# Reshaping an antibody against ZapA

An arginine projects from the middle of a helix on ZapA, an alphaproteobacterial cell division protein. Around it lie a glycine-bearing loop, a short strand and a second helix, which together form the site for this antibody Fv. Every structure and binding effect here comes from computation, not experiment.

Target sequence: MAQVSVTINNRKYDVSCDDGQEAHLARLASYVDKHIGDLVGQVGQIGDARLLVMASLLVADELSDAMAEMDDLKARLATVEQGGGKGNGADPAELAATMDDLSSRIEAIAARLEQA

Starting antibody: VH: QVQLQQWGAGLLKPSETLSLTCGVYGEDYDDSFWSWVRQPPGKRLEWIGEIFYNNTAVYHPSLKSRVTISLDMSKNQFSLNLTSVTAADTAVYFCARGDIFMPGPHEPWGQGTLVTVSS VL: DIQMTQSPSFVSASVGDRVTITCRASQGRSNSVAWYQQKPGKAPKLVIYAGSILQSGVPSRFSGSGSGTEFTLTISSLQPEDFATYYCQHVYYYESFGQGTKLEIK

Folding the sequences together gives this model.
Amino acid sequence: MAQVSVTINNRKYDVSCDDGQEAHLARLASYVDKHIGDLVGQVGQIGDARLLVMASLLVADELSDAMAEMDDLKARLATVEQGGGKGNGADPAELAATMDDLSSRIEAIAARLEQA
Amino acid sequence: QVQLQQWGAGLLKPSETLSLTCGVYGEDYDDSFWSWVRQPPGKRLEWIGEIFYNNTAVYHPSLKSRVTISLDMSKNQFSLNLTSVTAADTAVYFCARGDIFMPGPHEPWGQGTLVTVSS
Amino acid sequence: DIQMTQSPSFVSASVGDRVTITCRASQGRSNSVAWYQQKPGKAPKLVIYAGSILQSGVPSRFSGSGSGTEFTLTISSLQPEDFATYYCQHVYYYESFGQGTKLEIK
């Protein structure tokens, strides 16, 4: 078990993680911090708790949208494979990578929540 | 399309500080992180650390006391300083880019800099 | 710590051969592996990410498969430009580069 220090809205948080996962958590924290920065730009410094709740809802909304997009892309990919489809501007390899990355991130979050 | 070019001194004496810089060229996305990776002669790649757009960094625990990675957004550059070098720090050093949304894989890489620490 | 173990360490093969390289993680998640190609004196190039997805510009003779803790990289018909060293990496762990597989011309 290791610890990584992450910074969100200029505040430092020490987070426990598996050995070797420090960079992964730091990358996730950087993503959350980007959302917080955008929120501060829109609504000001309204307090860490409110900003974190808003950022959590935004990340959850992005996840919901990504899952819906993934379902749509799977259906369109099946049509392309069946009918010799036309180009829609999306690279199948890039699309599959996005879905796999999202699935892996969800699984990691779930595993950590179970360990908490 | 992002390209990385790196520079810095490649020959050091023991106890000196290794200092390398990587320039970032082309399209620049806020969701990138920037890494340093080294490869000792004939050995596997070793991750050193990485830095994020909010100027925070994370380092390999074995190097944490000697390493600093810095970001200069005004020049689109990031740098590596490794203090108190020994012969064990002889390696080819690479800068590399990663995407926050796709953690782990690095693309593109800099051209590499051979750093030799004399014995 | 995560250990990534590649096998074989060396492959001697001819142009046109099918080559398979295996990478085993001591623990990990589905589709958590990237594969890199490195030629002497050059930086690594990403070949496969998310276990099986070809990086843009990589020939279709390269394929990746596997899940959980075992992953493979396959080159279906070896070309002269494919002679290089190949590394796997577990994308969620920083100490996770494999030791490499050197692919040499026979």
């Amino acid at each position: 078990m290791a610890q990584v220090s992450v910074t969100i809205n200029n505040r430092k948080y020490d987070v426990s993680c598996d050995d070797g996962q420090e960079a992964h958590l730091a990358r996730l924290a950087s993503y959350v911090d980007k959302h917080i920065g955008d929120l501060v730009g829109q609504v000001g410094q309204i307090g860490d708790a409110r900003l974190l709740v808003m950022a959590s809802l935004l990340v959850a909304d992005e996840l919901s949208d990504a899952m819906a997009e993934m379902d749509d892309l799977k259906a369109r990919l099946a049509t392309v494979e069946q009918g010799g489809g036309k180009g829609n501007g999306a690279d199948p390899a890039e699309l599959a990578a996005t879905m796999d990355d999202l699935s892996s991130r969800i699984e990691a979050i779930a595993a950590r929540l179970e360990q908490a | 399309q992002v390209q990385l070019q790196q520079w810095g001194a490649g020959l050091l004496k023991p106890s000196e500080t290794l200092s390398l810089t990587c320039g970032v060229y082309g399209e620049d996305y806020d969701d990138s992180f920037w890494s340093w990776v080294r490869q000792p002669p004939g050995k596997r790649l070793e991750w050193i650390g990485e830095i994020f757009y909010n100027n925070t960094a994370v380092y390999h625990p074995s190097l944490k006391s000697r390493v600093t990675i810095s970001l200069d957004m005004s020049k689109n550059q990031f740098s590596l300083n490794l203090t108190s070098v020994t012969a064990a720090d002889t390696a080819v050093y690479f800068c590399a880019r990663g995407d926050i949304f796709m953690p782990g894989p690095h693309e593109p890489w800099g051209q590499g800099t051979l750093v030799t620490v004399s014995s | 710590d995560i250990q990534m173990t590649q096998s074989p360490s060396f492959v001697s093969a001819s142009v046109g051969d099918r080559v398979t390289i295996t990478c085993r993680a001591s623990q990990g998640r589905s589709n958590s592996v990237a594969w890199y190609q490195q030629k002497p004196g050059k930086a690594p190039k990403l070949v496969i990410y998310a276990g099986s997805i070809l990086q843009s510009g990589v020939p279709s003779r390269f394929s990746g498969s596997g899940s959980g803790t075992e992953f493979t990289l396959t080159i279906s018909s070896l070309q002269p430009e494919d002679f290089a060293t190949y590394y796997c990496q577990h994308v969620y762990y920083y100490e996770s580069f494999g030791q490499g597989t050197k692919l040499e011309i026979k």

Antibody residues are marked HC (heavy chain) or LC (light chain), and unmarked residues belong to ZapA. Numbering runs sequentially along each chain.

The arginine is Arg27. At the outset it forms a salt bridge with HC Glu50 and lies against HC Phe33, HC Phe52 and HC Ile100. Each design is compared with the parent sequence, meaning the best so far.

## HC Asn54→Glu + LC Arg29→Gln + LC Leu54→Ile

Predicted binding is much weaker. No reliable pose emerges, so new contacts cannot be read. HC Asn54 hydrogen-bonds to Asp33 in the parent sequence, and a glutamate could repel that carboxylate. LC Arg29 only grazes the target, and LC Leu54 has no lasting contact.

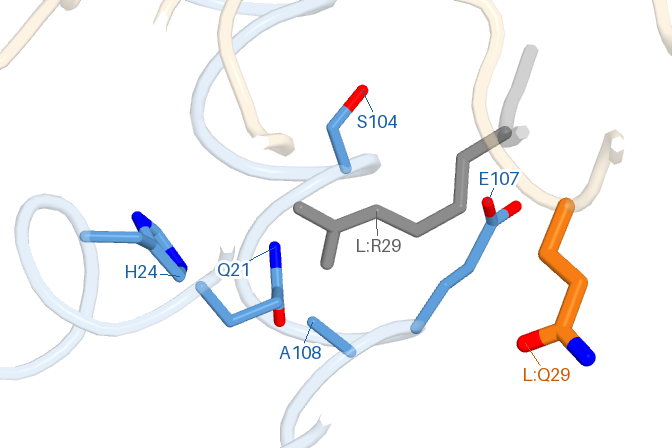
LC Arg29→Gln, overlaid on the parent pose near Gln21, His24 and Glu107, with the old side chain gray, the new one orange and target residues blue. Only one of the repeated predictions is pictured each time, with dashes for its possible hydrogen bonds; the discussion ignores those that don't recur across predictions.

## HC Thr56→Asn + HC Pro103→His + LC Ile53→Thr

Predicted binding is essentially unchanged, and the parent sequence stays. HC Thr56 had rested on Thr7 and LC Ile53 on Ala97, whereas all the new side chains merely brush the target. The antibody shifts, bringing HC Phe101 against Arg112 and HC Asn54 to the Thr7 backbone, which may offset the losses.

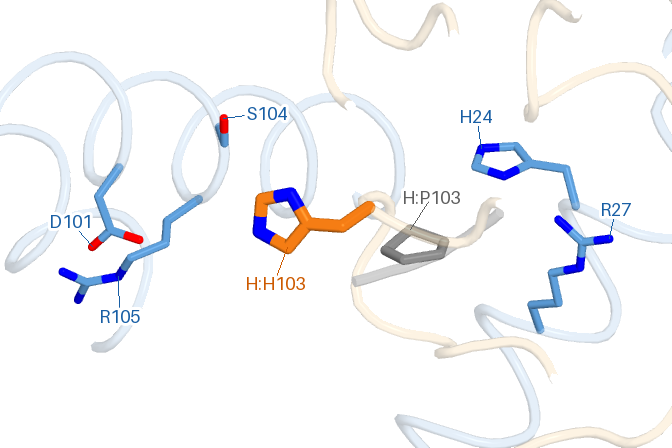
HC Pro103→His, with His24, Arg27 and Ser104.

## HC Phe101→Lys

This swap strengthens predicted binding and is carried forward. In CDR-H3, the lysine lies against Tyr31 as the phenylalanine did, and HC Ile100 gains contact with Lys34. Lysine's methylenes can cover a ring while its charged tip stays solvated, though the contacts do not fully explain the gain.

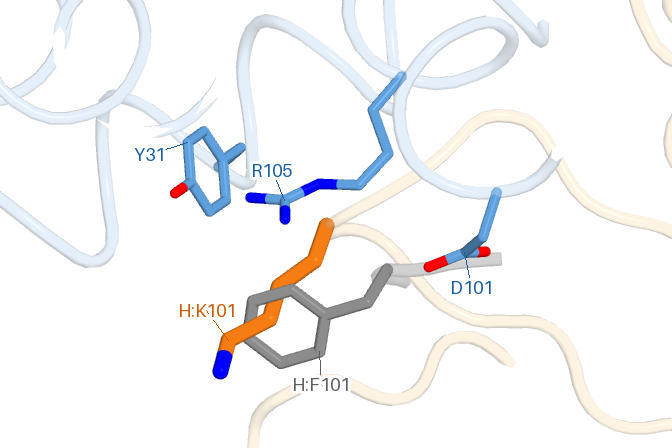
HC Phe101→Lys, with Tyr31, Asp101 and Arg105.

## HC Phe33→Tyr + LC Tyr94→Asn

Predicted binding is stronger again, and both swaps join the parent sequence. HC Tyr33 keeps its ring against Arg27 and adds a hydrogen bond to it. LC Asn94, in CDR-L3, preserves the backbone pairing with Gly20 and replaces packing on Glu22 with hydrogen bonds to Glu22 and the Ala23 backbone. The HC Lys101 backbone also reaches Arg112. Either swap could be responsible, since each supplies a polar partner.

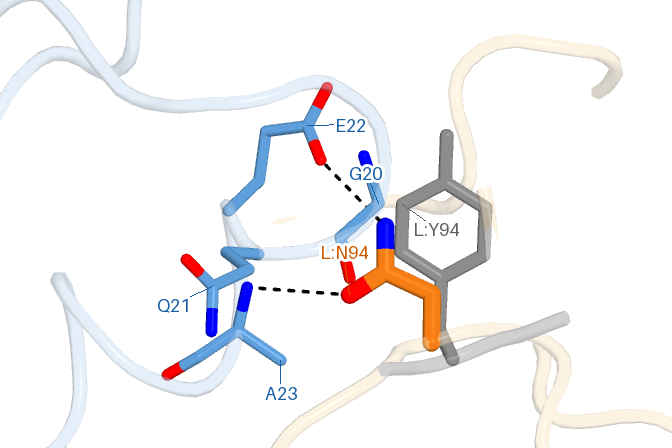
LC Tyr94→Asn, with Gly20, Glu22 and Ala23.

## HC Asn54→Arg + LC Asn94→Val

This pair weakens predicted binding, even though HC Arg54 turns the hydrogen bond with Asp33 into a salt bridge. LC Val94 holds on to Gly20, but its hydrocarbon side chain cannot bond to Glu22 or Ala23. That loss may outweigh the new charge pair, or the arginine may itself fit poorly.

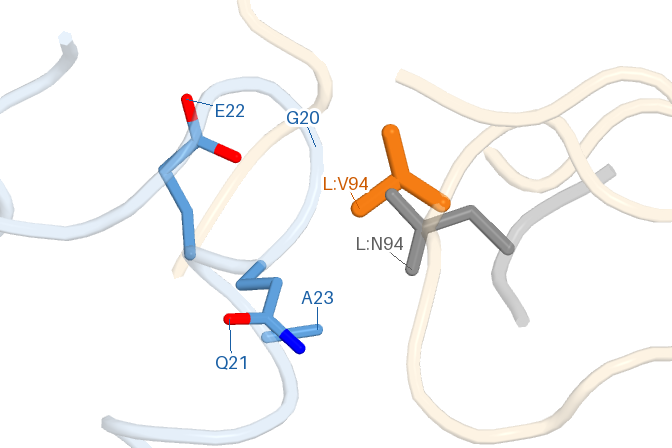
LC Asn94→Val, with Gly20, Glu22 and Ala23.

## HC Glu50→Arg

Predicted binding is weaker with this charge reversal in CDR-H2. The salt bridge to Arg27 disappears, the new arginine settles against Ala23, and the pose moves, breaking the hydrogen bond from HC Tyr33 to Arg27. As a lone swap, it suggests that Arg27 prefers an acidic partner here.

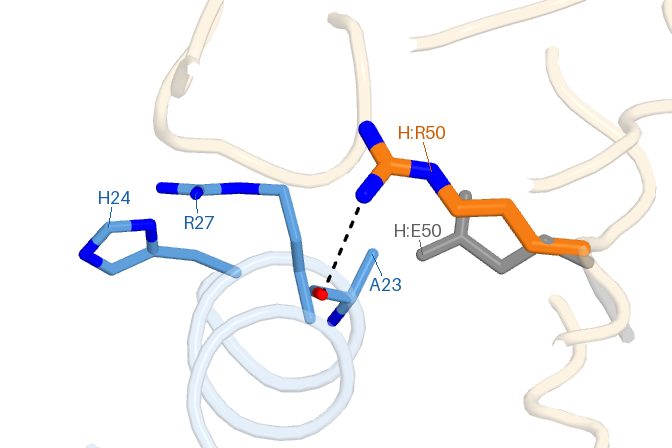
HC Glu50→Arg, with Ala23, His24 and Arg27.

## HC Phe52→His + LC Val91→Asp + LC Tyr92→Arg

Stronger predicted binding makes this design the new parent sequence. HC His52 still covers Ala26, Arg27 and Ser30, and now hydrogen-bonds to the serine. LC Arg92 gives up the tyrosine's contacts with Gln21, His24, Glu107 and Ala111 for a salt bridge to Glu114 on the second helix. LC Asp91 retains a backbone hydrogen bond to Arg27 and puts negative charge nearby. The contributions cannot be separated.

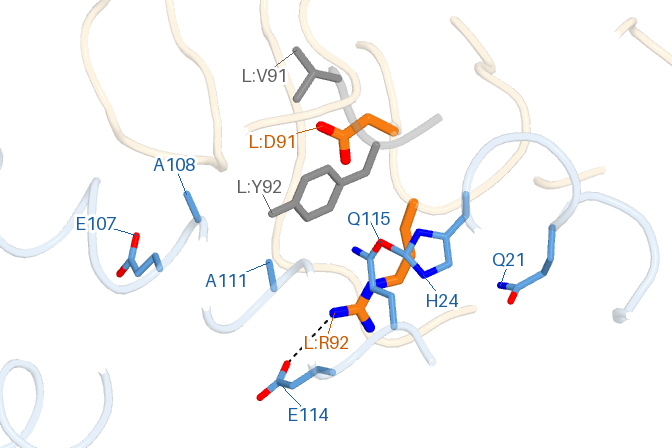
LC Tyr92→Arg and LC Val91→Asp, with Gln21, His24, Ala111 and Glu114.

## HC Val58→Gly + HC Lys101→Arg + HC Gly104→Asn

Here predicted binding is far weaker. Glycine removes the side chain that sat on Glu22 and Ala23, while HC Arg101 keeps the lysine's contacts and also leans on Arg112. HC Asn104 gains a hydrogen bond to Arg27, but Arg27 loses its links to HC Pro103, LC Asp91 and LC Glu95. The newcomer may disturb an already crowded pocket.

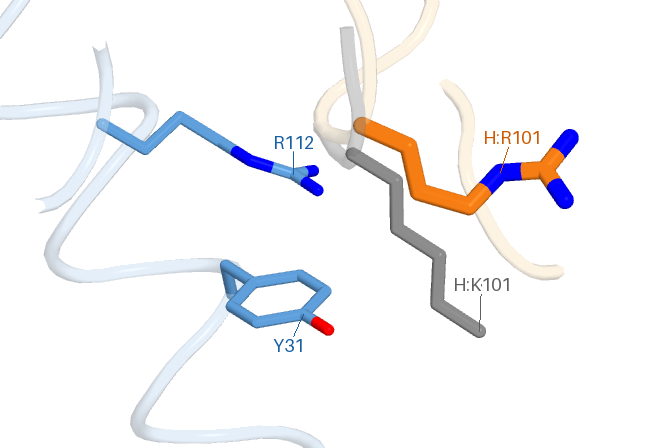
HC Lys101→Arg, with Tyr31 and Arg112.

## HC Asn54→Phe + HC Gly104→Pro + LC Arg92→Ser

The result is much weaker predicted binding. HC Phe54 cannot make the asparagine's hydrogen bonds to Asp33 and the Thr7 backbone, and LC Ser92 forfeits the Glu114 salt bridge. HC Pro104 does meet Arg27, but the pose shifts and HC Tyr53 loses its bonds to Asp33 and Lys34. Losing polar anchors on both sides is a plausible cause.

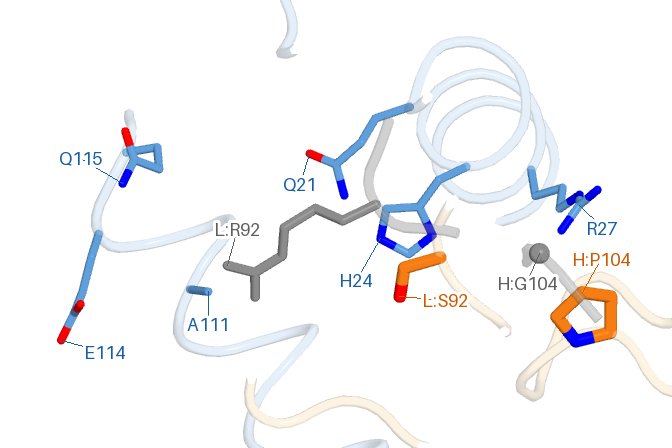
LC Arg92→Ser and HC Gly104→Pro, with Gln21, Arg27 and Glu114.

## HC His52→Tyr + LC Ile53→Thr + LC Asp91→Tyr

Predicted binding comes out weaker. HC Tyr52 covers the same helical patch but drops the Ser30 hydrogen bond. LC Tyr91 keeps the backbone bond to Arg27 without the negative charge, and LC position 53 remains peripheral. LC Arg92 also trades Glu114 for a hydrogen bond to His24, so the bulkier rings may be unsettling nearby polar pairings.

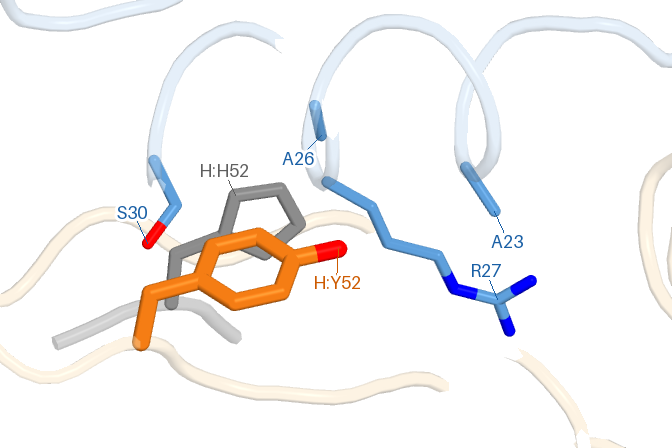
HC His52→Tyr, with Ala26, Arg27 and Ser30.

## HC Asp30→Val

Predicted binding holds about level, and the swap is not kept. In CDR-H1, the aspartate had packing, a salt bridge and a backbone hydrogen bond with Lys34, which valine hardly reaches. This pairing seems to add little, perhaps because HC Asp31 can also serve that lysine.

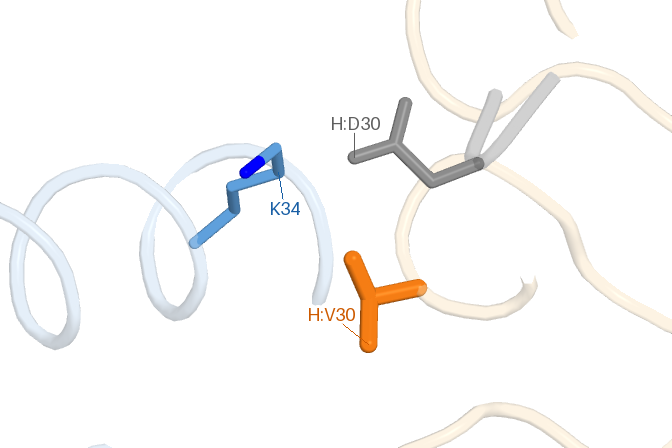
HC Asp30→Val, with Lys34.

## HC Asn54→Leu + HC Met102→Leu + LC Ile53→Asn

This design is predicted to bind far more weakly. HC Leu54 resembles asparagine in shape but cannot hydrogen-bond to Thr7 or Asp33. HC Leu102 loses the methionine's seat on Ala108, and LC Asn53 stays at the fringe. The lost hydrogen bonds and packing could both contribute.

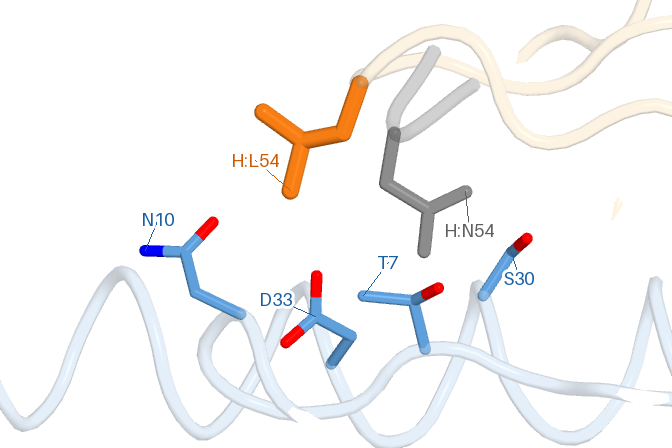
HC Asn54→Leu, with Thr7, Ser30 and Asp33.

## HC Tyr53→Leu + HC Ile100→Val

These swaps give weaker predicted binding. HC Tyr53 had hydrogen-bonded to Asp33 and the Lys34 backbone while lying against Lys34, but leucine makes no stable contact. The shorter HC Val100 keeps Tyr31 and gains a backbone bond to Arg112, yet leaves Ser30. The Glu114 salt bridge also goes.

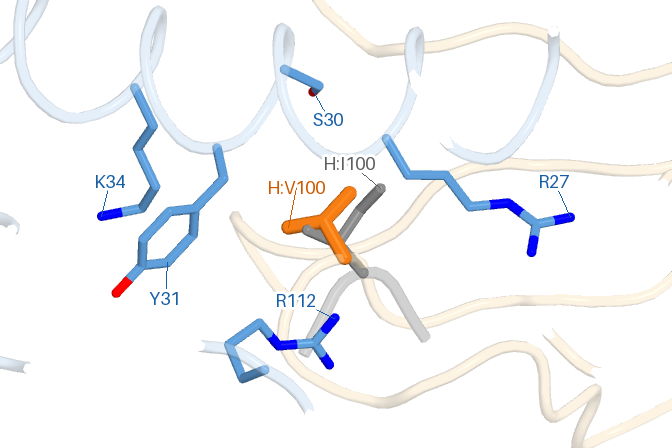
HC Ile100→Val, with Ser30, Tyr31 and Arg112.

## HC Tyr53→Arg + LC Ile53→Val + LC Tyr93→Ile

Once more, predicted binding is weaker. HC Arg53, like the leucine, fails to engage the target. LC Ile93 preserves packing on Gly20 and Gln21, and LC Val53 is as marginal as its predecessor. Losing HC Tyr53 is thus the likeliest cause, although it is never swapped alone.

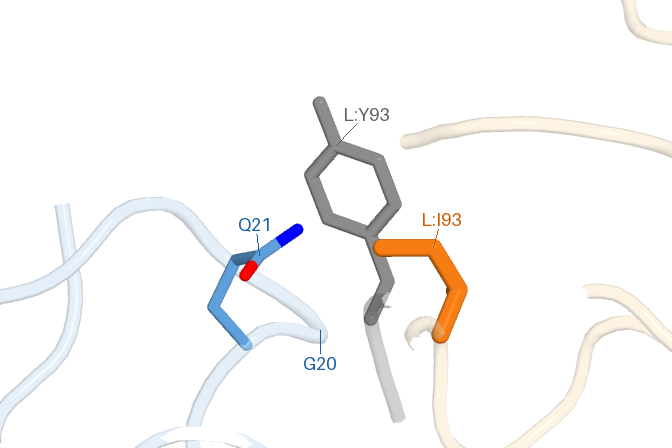
LC Tyr93→Ile, with Gly20 and Gln21.

## What ZapA wants from a binder

The best design carries HC Phe33→Tyr + HC Phe52→His + HC Phe101→Lys + LC Val91→Asp + LC Tyr92→Arg + LC Tyr94→Asn. Its predicted binding is much stronger than the starting antibody's, with moderate confidence in the modelled interface.

Final antibody: VH: QVQLQQWGAGLLKPSETLSLTCGVYGEDYDDSYWSWVRQPPGKRLEWIGEIHYNNTAVYHPSLKSRVTISLDMSKNQFSLNLTSVTAADTAVYFCARGDIKMPGPHEPWGQGTLVTVSS VL: DIQMTQSPSFVSASVGDRVTITCRASQGRSNSVAWYQQKPGKAPKLVIYAGSILQSGVPSRFSGSGSGTEFTLTISSLQPEDFATYYCQHDRYNESFGQGTKLEIK

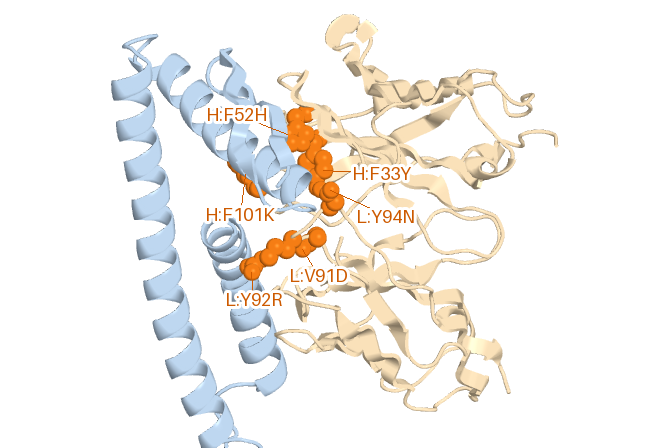
The final complex, with ZapA pale blue, the antibody pale orange and the changed side chains as orange spheres.

The predictions favor surrounding Arg27 with acids and a hydrogen-bonding ring: HC Glu50, LC Glu95, LC Asp91 and HC Tyr33. Along the same helix, they favor a compact polar ring at HC 52 for Ser30, lysine at HC 101 for Tyr31, and tyrosine and asparagine at HC 53 and 54 for Asp33, Lys34 and nearby Thr7. On the flanks, LC Asn94 bonds to Glu22 and Ala23 beside the packing of HC Val58, while LC Arg92 and HC Met102 engage the second helix. Most of these preferences rest on grouped swaps.

The predictions argue against positive charge at HC 50. Less directly, they discourage replacing HC Tyr53 or HC Asn54, enlarging HC Gly104, or trading the polar side chain of LC Asn94 for a hydrophobic one. HC Asp30 appears dispensable despite its salt bridge.